# Reading a mixed surface: a three-helix minibinder on a biotin carrier protein

How does a small protein hold a surface that is greasy in the middle, charged at one end and lined with exposed backbone? The target is the biotin carboxyl carrier protein of bacterial acetyl-CoA carboxylase, which carries the enzyme's biotin cofactor. Its site offers nonpolar side chains (Leu9, Leu12, Ile18, Leu21, Val23, Met119, Leu121), a charged helix with Arg4, Lys5 and Glu15, and a loop bearing Tyr146. A binder has to fill the greasy parts, answer the charges and satisfy backbone groups that would otherwise lose their water.

Structures and binding verdicts alike are computed here; none of them has been measured.

Target sequence: MDLRKLKTLIDLVSESGISELEVTEGEGKVRIVKNAPPVYMQPAAGYAPQVSAAAPATSPAGEGAAPAAAPAPAAPQGHVVTSPMVGTFYRAPSPGADPFIQVGDTVKEGQTLCIIEAMKLLNEIESDKSGIVKEILVENGQAVEYGQPLFVVG

The starting binder has 82 residues in three helices. Helix 1 lies along the target's charged helix, helix 2 runs through the centre of the site, and helix 3 reaches the loops around Val86 and Tyr146.

Starting binder: GPREERGLAIARRAGRKFKALIDDIREEAAKRGYSEDDKDSEAVKEIKSLQRIMPTFAEALARHYGVSPAEIQRILMDIAAQ

Structure prediction before any mutation:
């Protein structure tokens, strides 16, 4: 059922003036390119559709630009875990439940640290580094923004 | 500036497109009288996929128009959550 999603993404790229959009869904990547070349001439069978024809060549080298303007705070000595989305921060999986982690806990890469509720869905945020939770920078129930620091893990 | 304002206007229009798609997904699931296990899970998966796409689009838009990615993302999420 992704045809509606694909059409919406194509429309967004077409109307926004951006030249490309690459999205990753667990099993694969979809890349939409709006250059002057006829890159949307999708080869049916036998040749890669535009979204796949460019996909391997466009490993996110352009992603390199994002690190140059890292929105993360400049201060902490540990690894800063930031929010991947706007939403509401919760420290526990449900009201009244024990928090996923506390300051001083040892966490492993991939371990759930919190939930961000967005658009009525609960999104588990995992640590991308192993270490000790040094700080929790937000409070339970606090609204958070994209890129906002949540934890320091060191 | 005018470029920045254009980027914000585009972000609002994009937010409405994301919202429309999310509403369609939820409406379609409701029309099927779905069991909570199968169809609710499928609709949730699709919406979470869109949640991952929105920051990527926001970053591209922000880079193109010189606007904060966080501001774009906030606009998208505010409208899509309506």

Each variant is compared with the baseline, meaning the best design so far. A variant predicted to bind better becomes the new baseline; otherwise the baseline stays.

## The rim: Tyr146, Ser16 and Met119

Does Glu59Ile cost us anything in binding to the target? Binder Glu59, on helix 2, hydrogen-bonds to the target's Tyr146.

Prediction: Yes, binding is lost, and the baseline stays. The variant gives no interface model reliable enough to read contacts from. A likely reason is that isoleucine's side chain cannot hydrogen-bond, so the link to Tyr146 has no replacement.

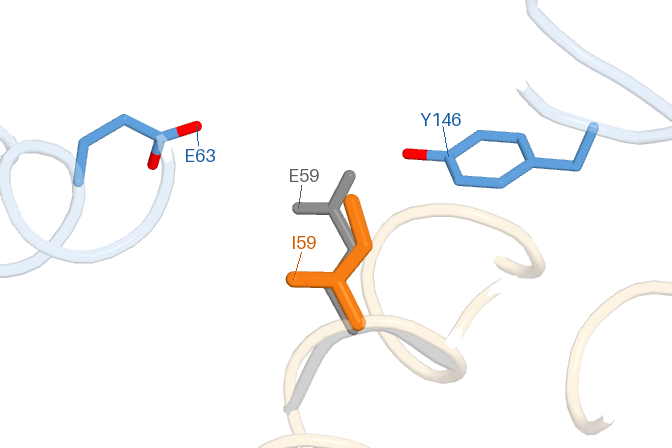
Close-up of Glu59Ile laid onto the earlier design's pose, with the old side chain gray, the new one orange, and the target's Glu63 and Tyr146 blue. Only one of the repeated predictions is pictured each time, with dashes for its possible hydrogen bonds; the text goes by what most predictions agree on, which may be fewer bonds.

How does Ile10Val alter the way the binder recognises the target? Binder Ile10, on helix 1, rests against the target's Ser16.

Prediction: Recognition is unchanged, so the baseline stays. Val10 keeps the contact with Ser16. Valine is only slightly smaller and just as nonpolar, which probably explains why so little changes.

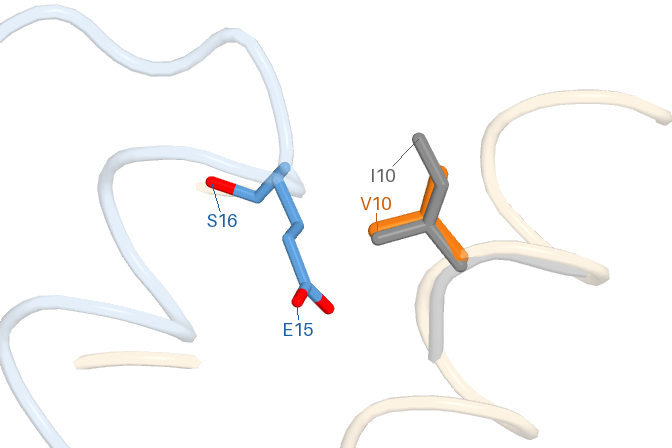
Close-up of Ile10Val, with the target's Glu15 and Ser16 drawn.

Would the Ala81Leu variant bind the target better or worse than the baseline? Binder Ala81, near the end of helix 3, only grazes the target's Met119.

Prediction: Worse than the baseline, which stays. Here too, the model is too uncertain to list new contacts. Leucine is much bulkier than alanine, and the extra size may simply not fit beside Met119.

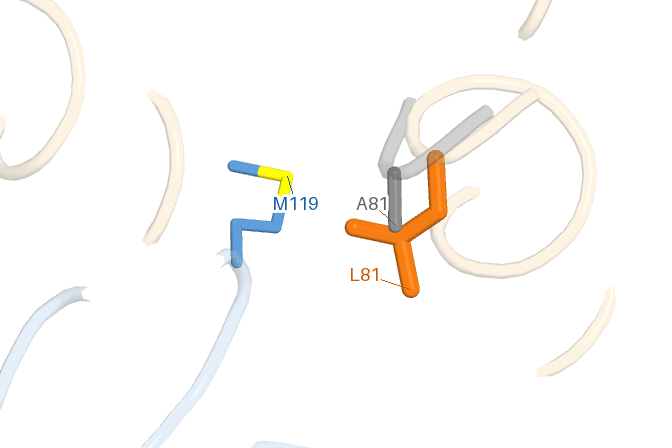
Close-up of Ala81Leu, with the target's Met119 drawn.

## The Tyr146 loop and the strand beside Met119

How does the Pro55Ala substitution alter the interaction between the binder and the target? Binder Pro55, on helix 2, sits against the target's Tyr146.

Prediction: It leaves the interaction about as it was, and the baseline stays. Ala55 touches both Met85 and Tyr146, and binder Arg52 now reaches Met85. In exchange, binder Arg26 loses its hydrogen bond to the backbone of Met119, and binder Val44 loses its contact with Leu121. The gains and losses may roughly cancel.

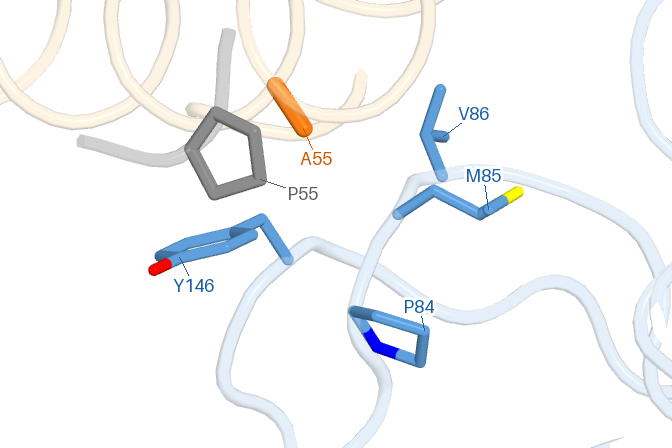
Close-up of Pro55Ala, with the target's Pro84, Met85, Val86 and Tyr146 drawn.

Could Glu36Tyr weaken the interaction with the target? Binder Glu36 lies in a loop and has no steady contact with the target.

Prediction: Unlikely; binding should stay similar, and the baseline is kept. Tyr36 finds no steady contact either, which fits a position that faces away from the interface. Binder Val44 and Lys48 both lose their packing against Leu121, and the contacts do not show why that costs nothing.

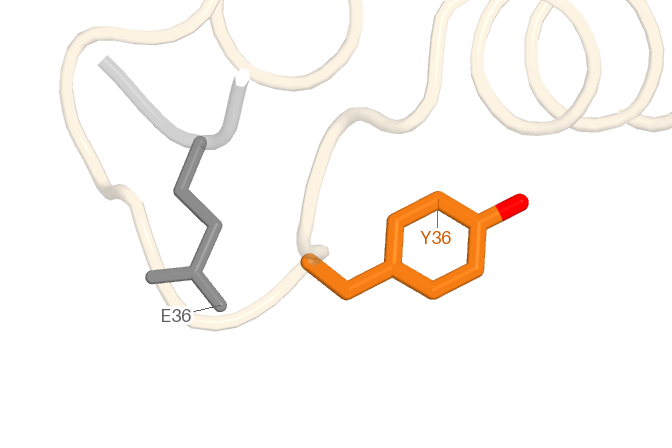
Close-up of Glu36Tyr, the old binder laid onto the new pose, with no target residue close enough to be drawn.

Is Gln51Met an upgrade over the baseline for binding? Binder Gln51, on helix 2, hydrogen-bonds to the backbone of the target's Ala118 and to Asn123, and also rests on Met119.

Prediction: No, it's a sideways move, and the baseline stays. Met51 gives up both hydrogen bonds but lies against Ala118, Met119 and Asn123. Nonpolar contact may be making up for the lost polar ones.

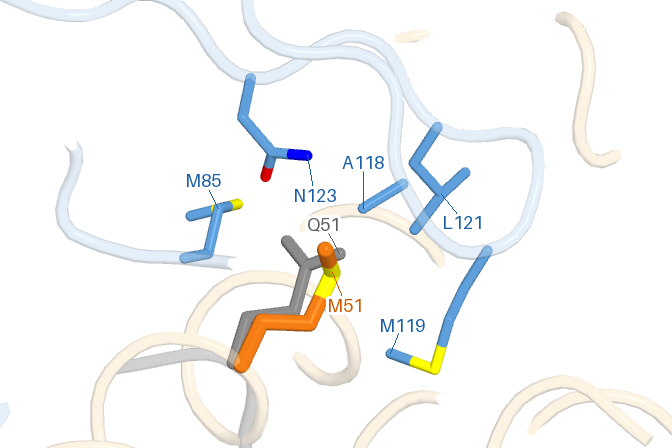
Close-up of Gln51Met, with the target's Met85, Ala118, Met119, Leu121 and Asn123 drawn.

Does Gln73Asn cost us anything in binding to the target? Binder Gln73, on helix 3, packs against the target's Tyr146.

Prediction: No, it gains binding, and this variant becomes the new baseline. Asn73 keeps the same amide chemistry on a shorter side chain and still packs against Tyr146. No new contact appears, so the contacts alone do not explain the gain.

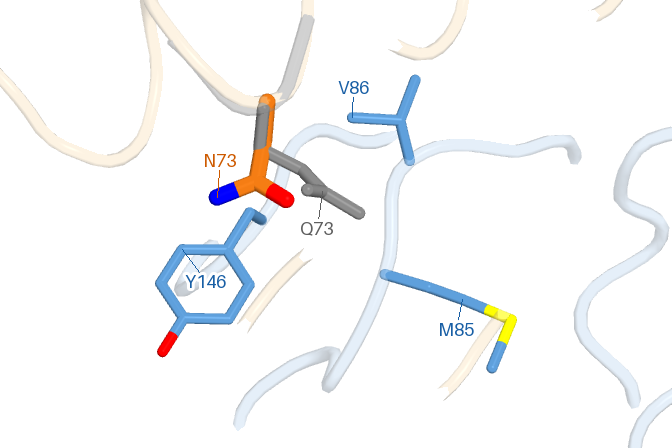
Close-up of Gln73Asn, with the target's Met85, Val86 and Tyr146 drawn.

## The charged helix: Arg4, Lys5 and Thr8

How does Leu21Glu alter the way the binder recognises the target? Binder Leu21, on helix 1, packs against the target's Arg4, Lys5 and Thr8.

Prediction: Recognition worsens, so the baseline stays. A negative side chain beside two positive ones sounds promising, yet Glu21 shows only a hydrogen bond to Thr8 and no salt bridge. Binder Leu50 also loses its contact with Lys5. The likely cost is the nonpolar packing that leucine supplied.

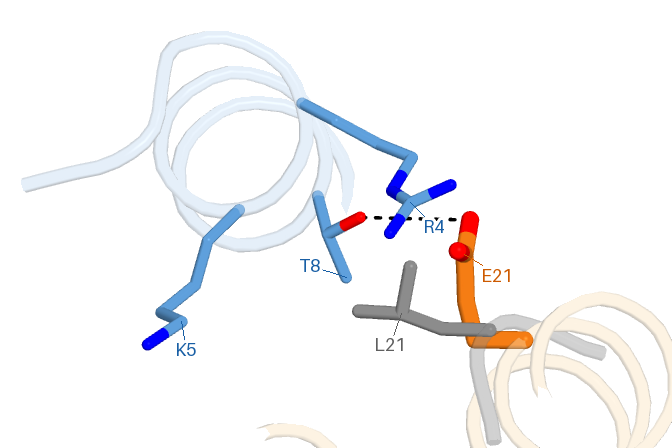
Close-up of Leu21Glu, with the target's Arg4, Lys5 and Thr8 drawn.

Would the Glu36Asp variant bind the target better or worse than the baseline? In this baseline, binder Glu36 just brushes the target's Lys120 from its loop.

Prediction: Neither; about the same, and the baseline stays. Asp36 has no steady contact. The charge is unchanged and the side chain is shorter, so at most a marginal contact is given up.

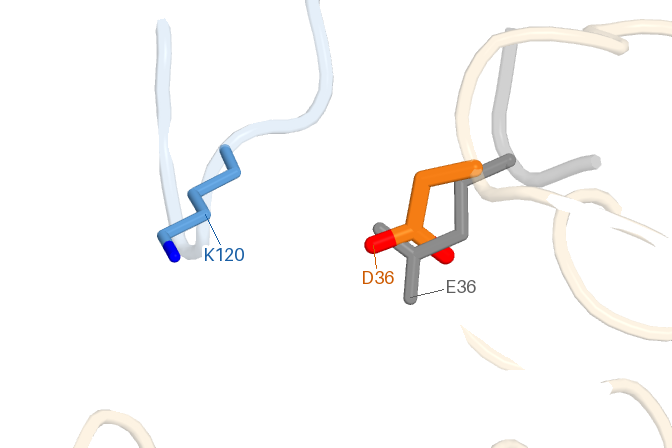
Close-up of Glu36Asp, with the target's Lys120 drawn.

How does the Asp24Glu substitution alter the interaction between the binder and the target? Binder Asp24, on helix 1, makes only slight contact with the target's Arg4.

Prediction: It leaves the interaction essentially unaltered, and the baseline stays. Glu24, longer by one carbon, does pack against Arg4 and form a salt bridge with it. Arg4 already has a negative partner in binder Glu28, which may be why a second one adds little.

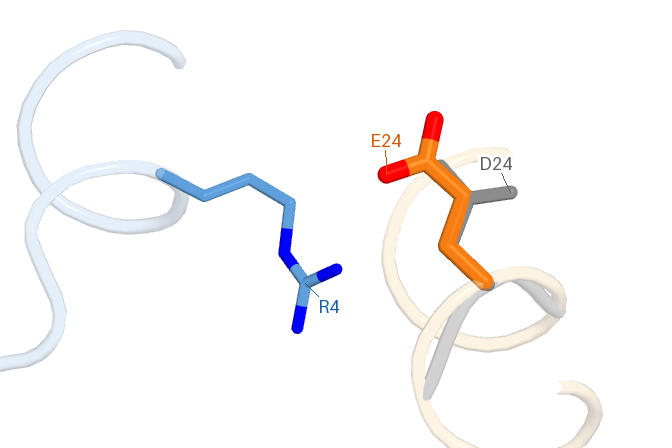
Close-up of Asp24Glu, with the target's Arg4 drawn.

## The strand edge: Ile18 to Glu22, and Leu121

Could Ala60Tyr weaken the interaction with the target? Binder Ala60, on helix 2, makes a small contact with the target's Ile18.

Prediction: Unlikely; it should strengthen it, and this variant becomes the new baseline. Tyr60 covers Ile18, Glu20 and Leu21 and hydrogen-bonds to the backbone of Glu22, while binder Ile53 loses its contact with Leu9. Tyrosine probably helps by combining a broad aromatic face with a polar hydroxyl, which suits a surface offering both greasy side chains and open backbone.

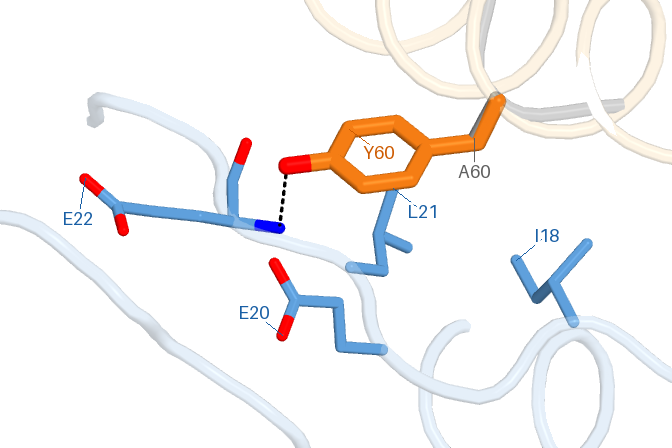
Close-up of Ala60Tyr, with the target's Ile18, Glu20, Leu21 and Glu22 drawn.

Is Val44Arg an upgrade over the baseline for binding? Binder Val44, at the start of helix 2, packs against the target's Leu121.

Prediction: No, it's a sideways move, and the baseline stays. Arg44 has only loose contact with Leu121 and Leu122, while binder Ile53 regains Leu9. The recovered nonpolar contact may offset the one lost at Leu121.

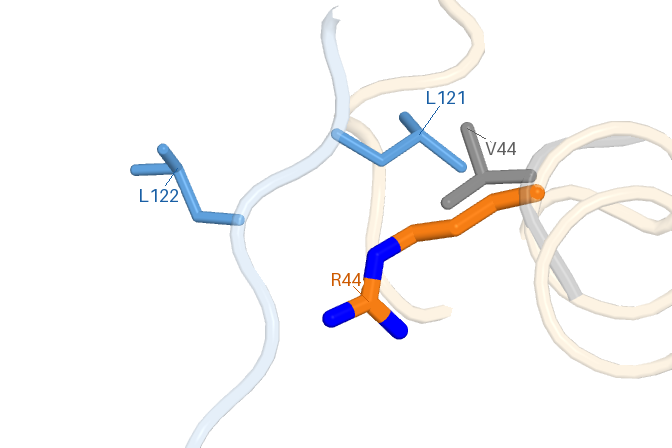
Close-up of Val44Arg, with the target's Leu121 and Leu122 drawn.

Does Val44Leu cost us anything in binding to the target? The starting point is the same: binder Val44 against the target's Leu121.

Prediction: Yes, binding is lost, and the baseline stays. Leu44 still packs against Leu121, so the contacts do not explain the drop. It is a useful warning that a conservative swap is not automatically a safe one.

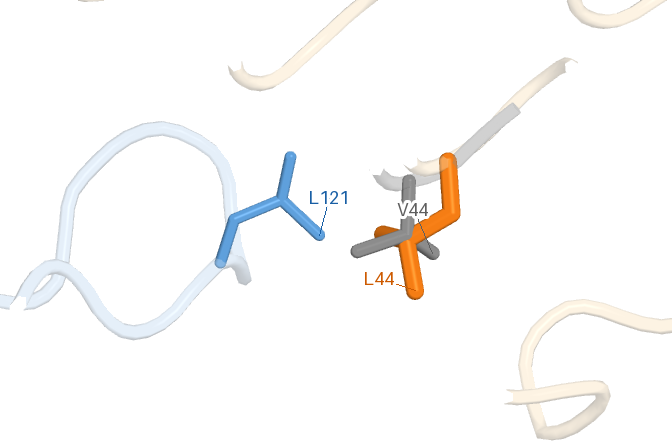
Close-up of Val44Leu, with the target's Leu121 drawn.

## From Lys5 across to Met119

How does Leu21Trp alter the way the binder recognises the target? Binder Leu21 again starts out packed against the target's Arg4, Lys5 and Thr8.

Prediction: Recognition worsens, and the baseline stays. Trp21 keeps Lys5 and Thr8 but loses Arg4, and binder Leu50 comes away from Lys5. Binder Arg13 gains a salt bridge with Glu15, evidently without making up the difference. Tryptophan's bulk may disturb the close packing here.

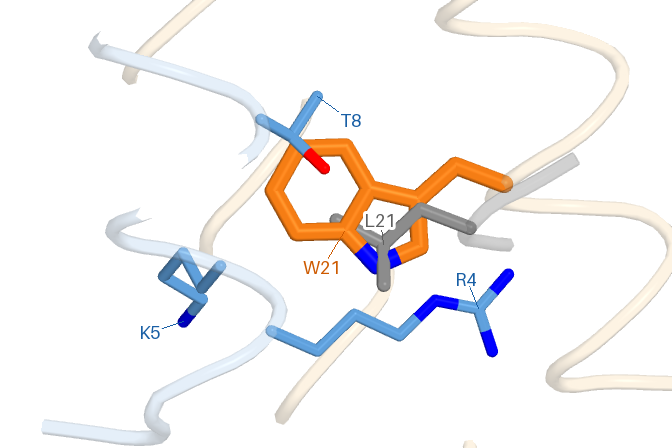
Close-up of Leu21Trp, with the target's Arg4, Lys5 and Thr8 drawn.

Would the Met77Trp variant bind the target better or worse than the baseline? Binder Met77, on helix 3, packs against the target's Val86, Ala118 and Met119.

Prediction: Neither; about the same, so the baseline stays. Trp77 keeps all three contacts and adds Met85. Around it, binder Ile53 gains Leu9 but loses Lys5, binder Met54 gains Met119, and binder Gln51 loses its packing on Met119. Both side chains are large and nonpolar, which may be what this spot mainly needs.

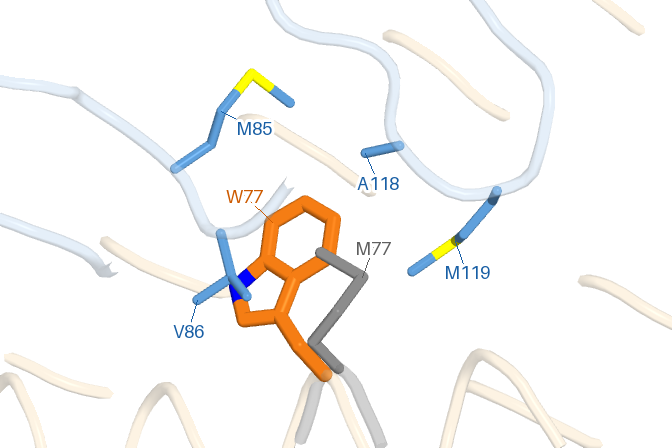
Close-up of Met77Trp, with the target's Met85, Val86, Ala118 and Met119 drawn.

How does the Lys48Arg substitution alter the interaction between the binder and the target? Binder Lys48, on helix 2, packs against the target's Leu121 and hydrogen-bonds to the backbone of Leu122.

Prediction: It leaves the interaction about as it was, and the baseline stays. Arg48 keeps the backbone hydrogen bond, adds one to Asn123 and loses the packing on Leu121; binder Met54 also gains contact with Met119. The positive charge and the main polar contact both survive, which probably accounts for the tie.

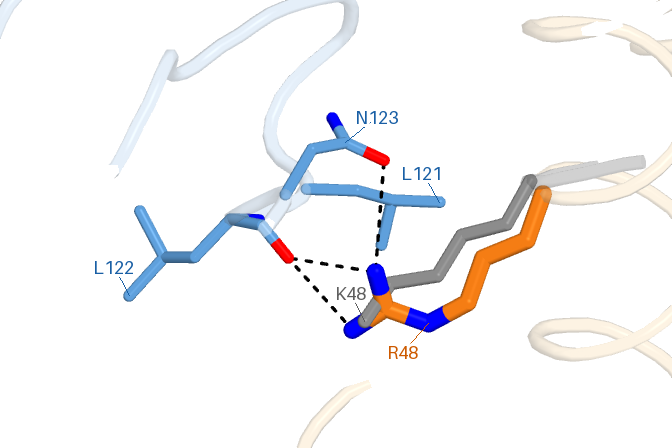
Close-up of Lys48Arg, with the target's Leu121, Leu122 and Asn123 drawn.

Could Ala81Met weaken the interaction with the target? Binder Ala81 has only slight contact with the target's Met119.

Prediction: Yes, it likely weakens it, and the baseline stays. Met81 touches Met119 no more firmly than alanine does, even though binder Gln51 gains Leu121 and binder Ile53 gains Leu9. As with leucine, the added bulk may be poorly accommodated.

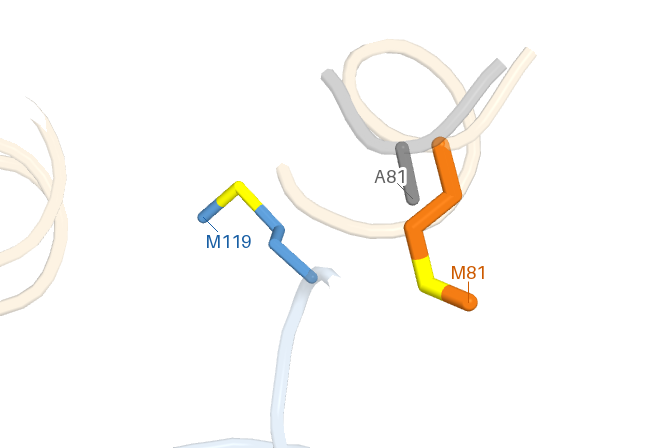
Close-up of Ala81Met, with the target's Met119 drawn.

## The Tyr146 loop and the end of helix 1

Is Pro55Gly an upgrade over the baseline for binding? Binder Pro55 is still packed against the target's Tyr146.

Prediction: Yes, it's a large upgrade, and this variant becomes the new baseline. The backbone of Gly55 hydrogen-bonds to Tyr146. Nearby, binder Gln51 reaches Met85, Arg52 reaches Pro84 and Ala70 reaches Glu145; the losses are Arg26's hydrogen bond to the backbone of Met119 and Met77's contact with Ala118. With no side chain, glycine may let the backbone approach Tyr146 in a way that alanine did not show, though alanine was tried on an earlier baseline.

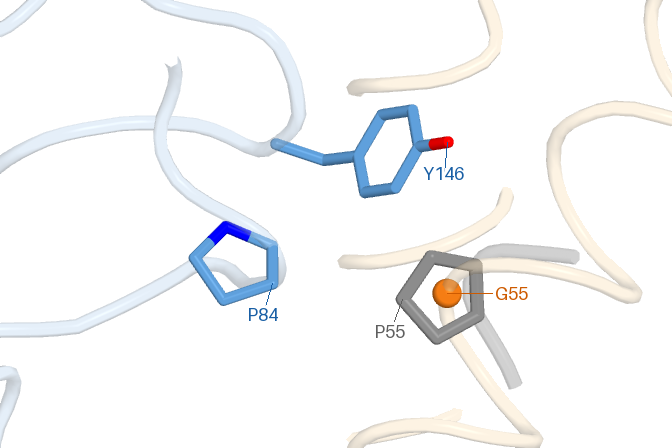
Close-up of Pro55Gly, with the target's Pro84 and Tyr146 drawn.

Does Ile25Leu cost us anything in binding to the target? Binder Ile25, on helix 1, lies at the margin of the target's Arg4.

Prediction: No cost; binding holds, and the baseline stays. Leu25 has the same faint contact with Arg4. The two side chains match in size and greasiness, so a tie is unsurprising.

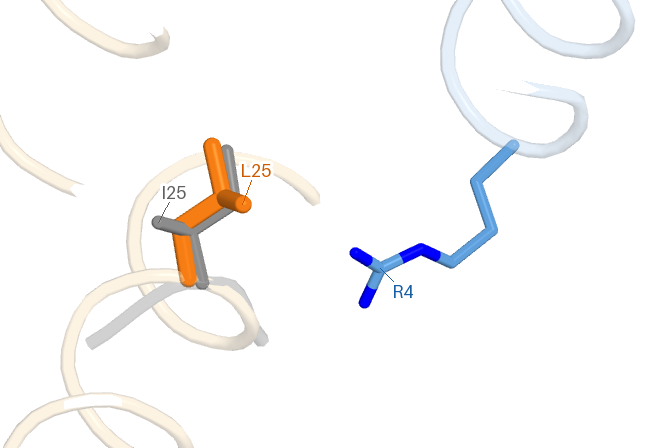
Close-up of Ile25Leu, with the target's Arg4 drawn.

## The finished interface

The best design overall is the Pro55Gly variant, which also carries Gln73Asn and Ala60Tyr. It is predicted to bind far better than the starting binder.

Final binder: GPREERGLAIARRAGRKFKALIDDIREEAAKRGYSEDDKDSEAVKEIKSLQRIMGTFAEYLARHYGVSPAEINRILMDIAAQ

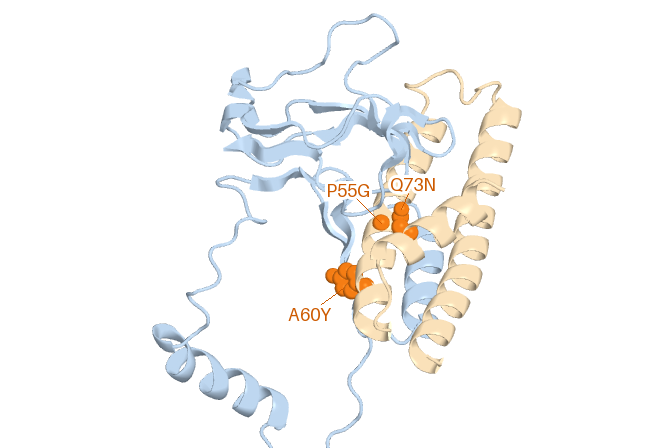
The whole final complex, with the target pale blue, the binder pale orange, and the side chains that differ from the start shown as orange spheres.

## What this target wants from a binder

The predictions favor a nonpolar core with polar contacts around it. In the final model, binder Phe57 fills the space between Leu12, Ser16, Ile18 and Leu21, while His64 and Tyr65 hydrogen-bond to the backbone of Gly17 and Ser16. These three positions were never varied, so their importance is inferred from contacts alone.

Along the charged helix, Lys17 pairs with Glu15 and Glu28 with Arg4. Position 21 wants leucine: both a charged and a bulky aromatic replacement are predicted to be worse. Beside the strand edge, position 60 favors tyrosine, which can be greasy and polar at once.

Around Tyr146, keep a hydrogen-bonding side chain at position 59, asparagine at 73 and glycine at 55. In the final model Asn73 also hydrogen-bonds to the backbone of Val86, a contact absent when that mutation first appeared, so it cannot be credited to the mutation alone.

Avoid added bulk at position 81, where leucine and methionine both do worse, and avoid leucine at 44, although arginine is tolerated there. Positions 10, 24, 25, 36, 48, 51 and 77 accept the swaps tried without a clear change, so they offer room for other design needs. The broader lesson is that a new contact is not always a gain: the predicted salt bridge from Glu24 changes little, while removing a side chain at position 55 brings the largest predicted improvement.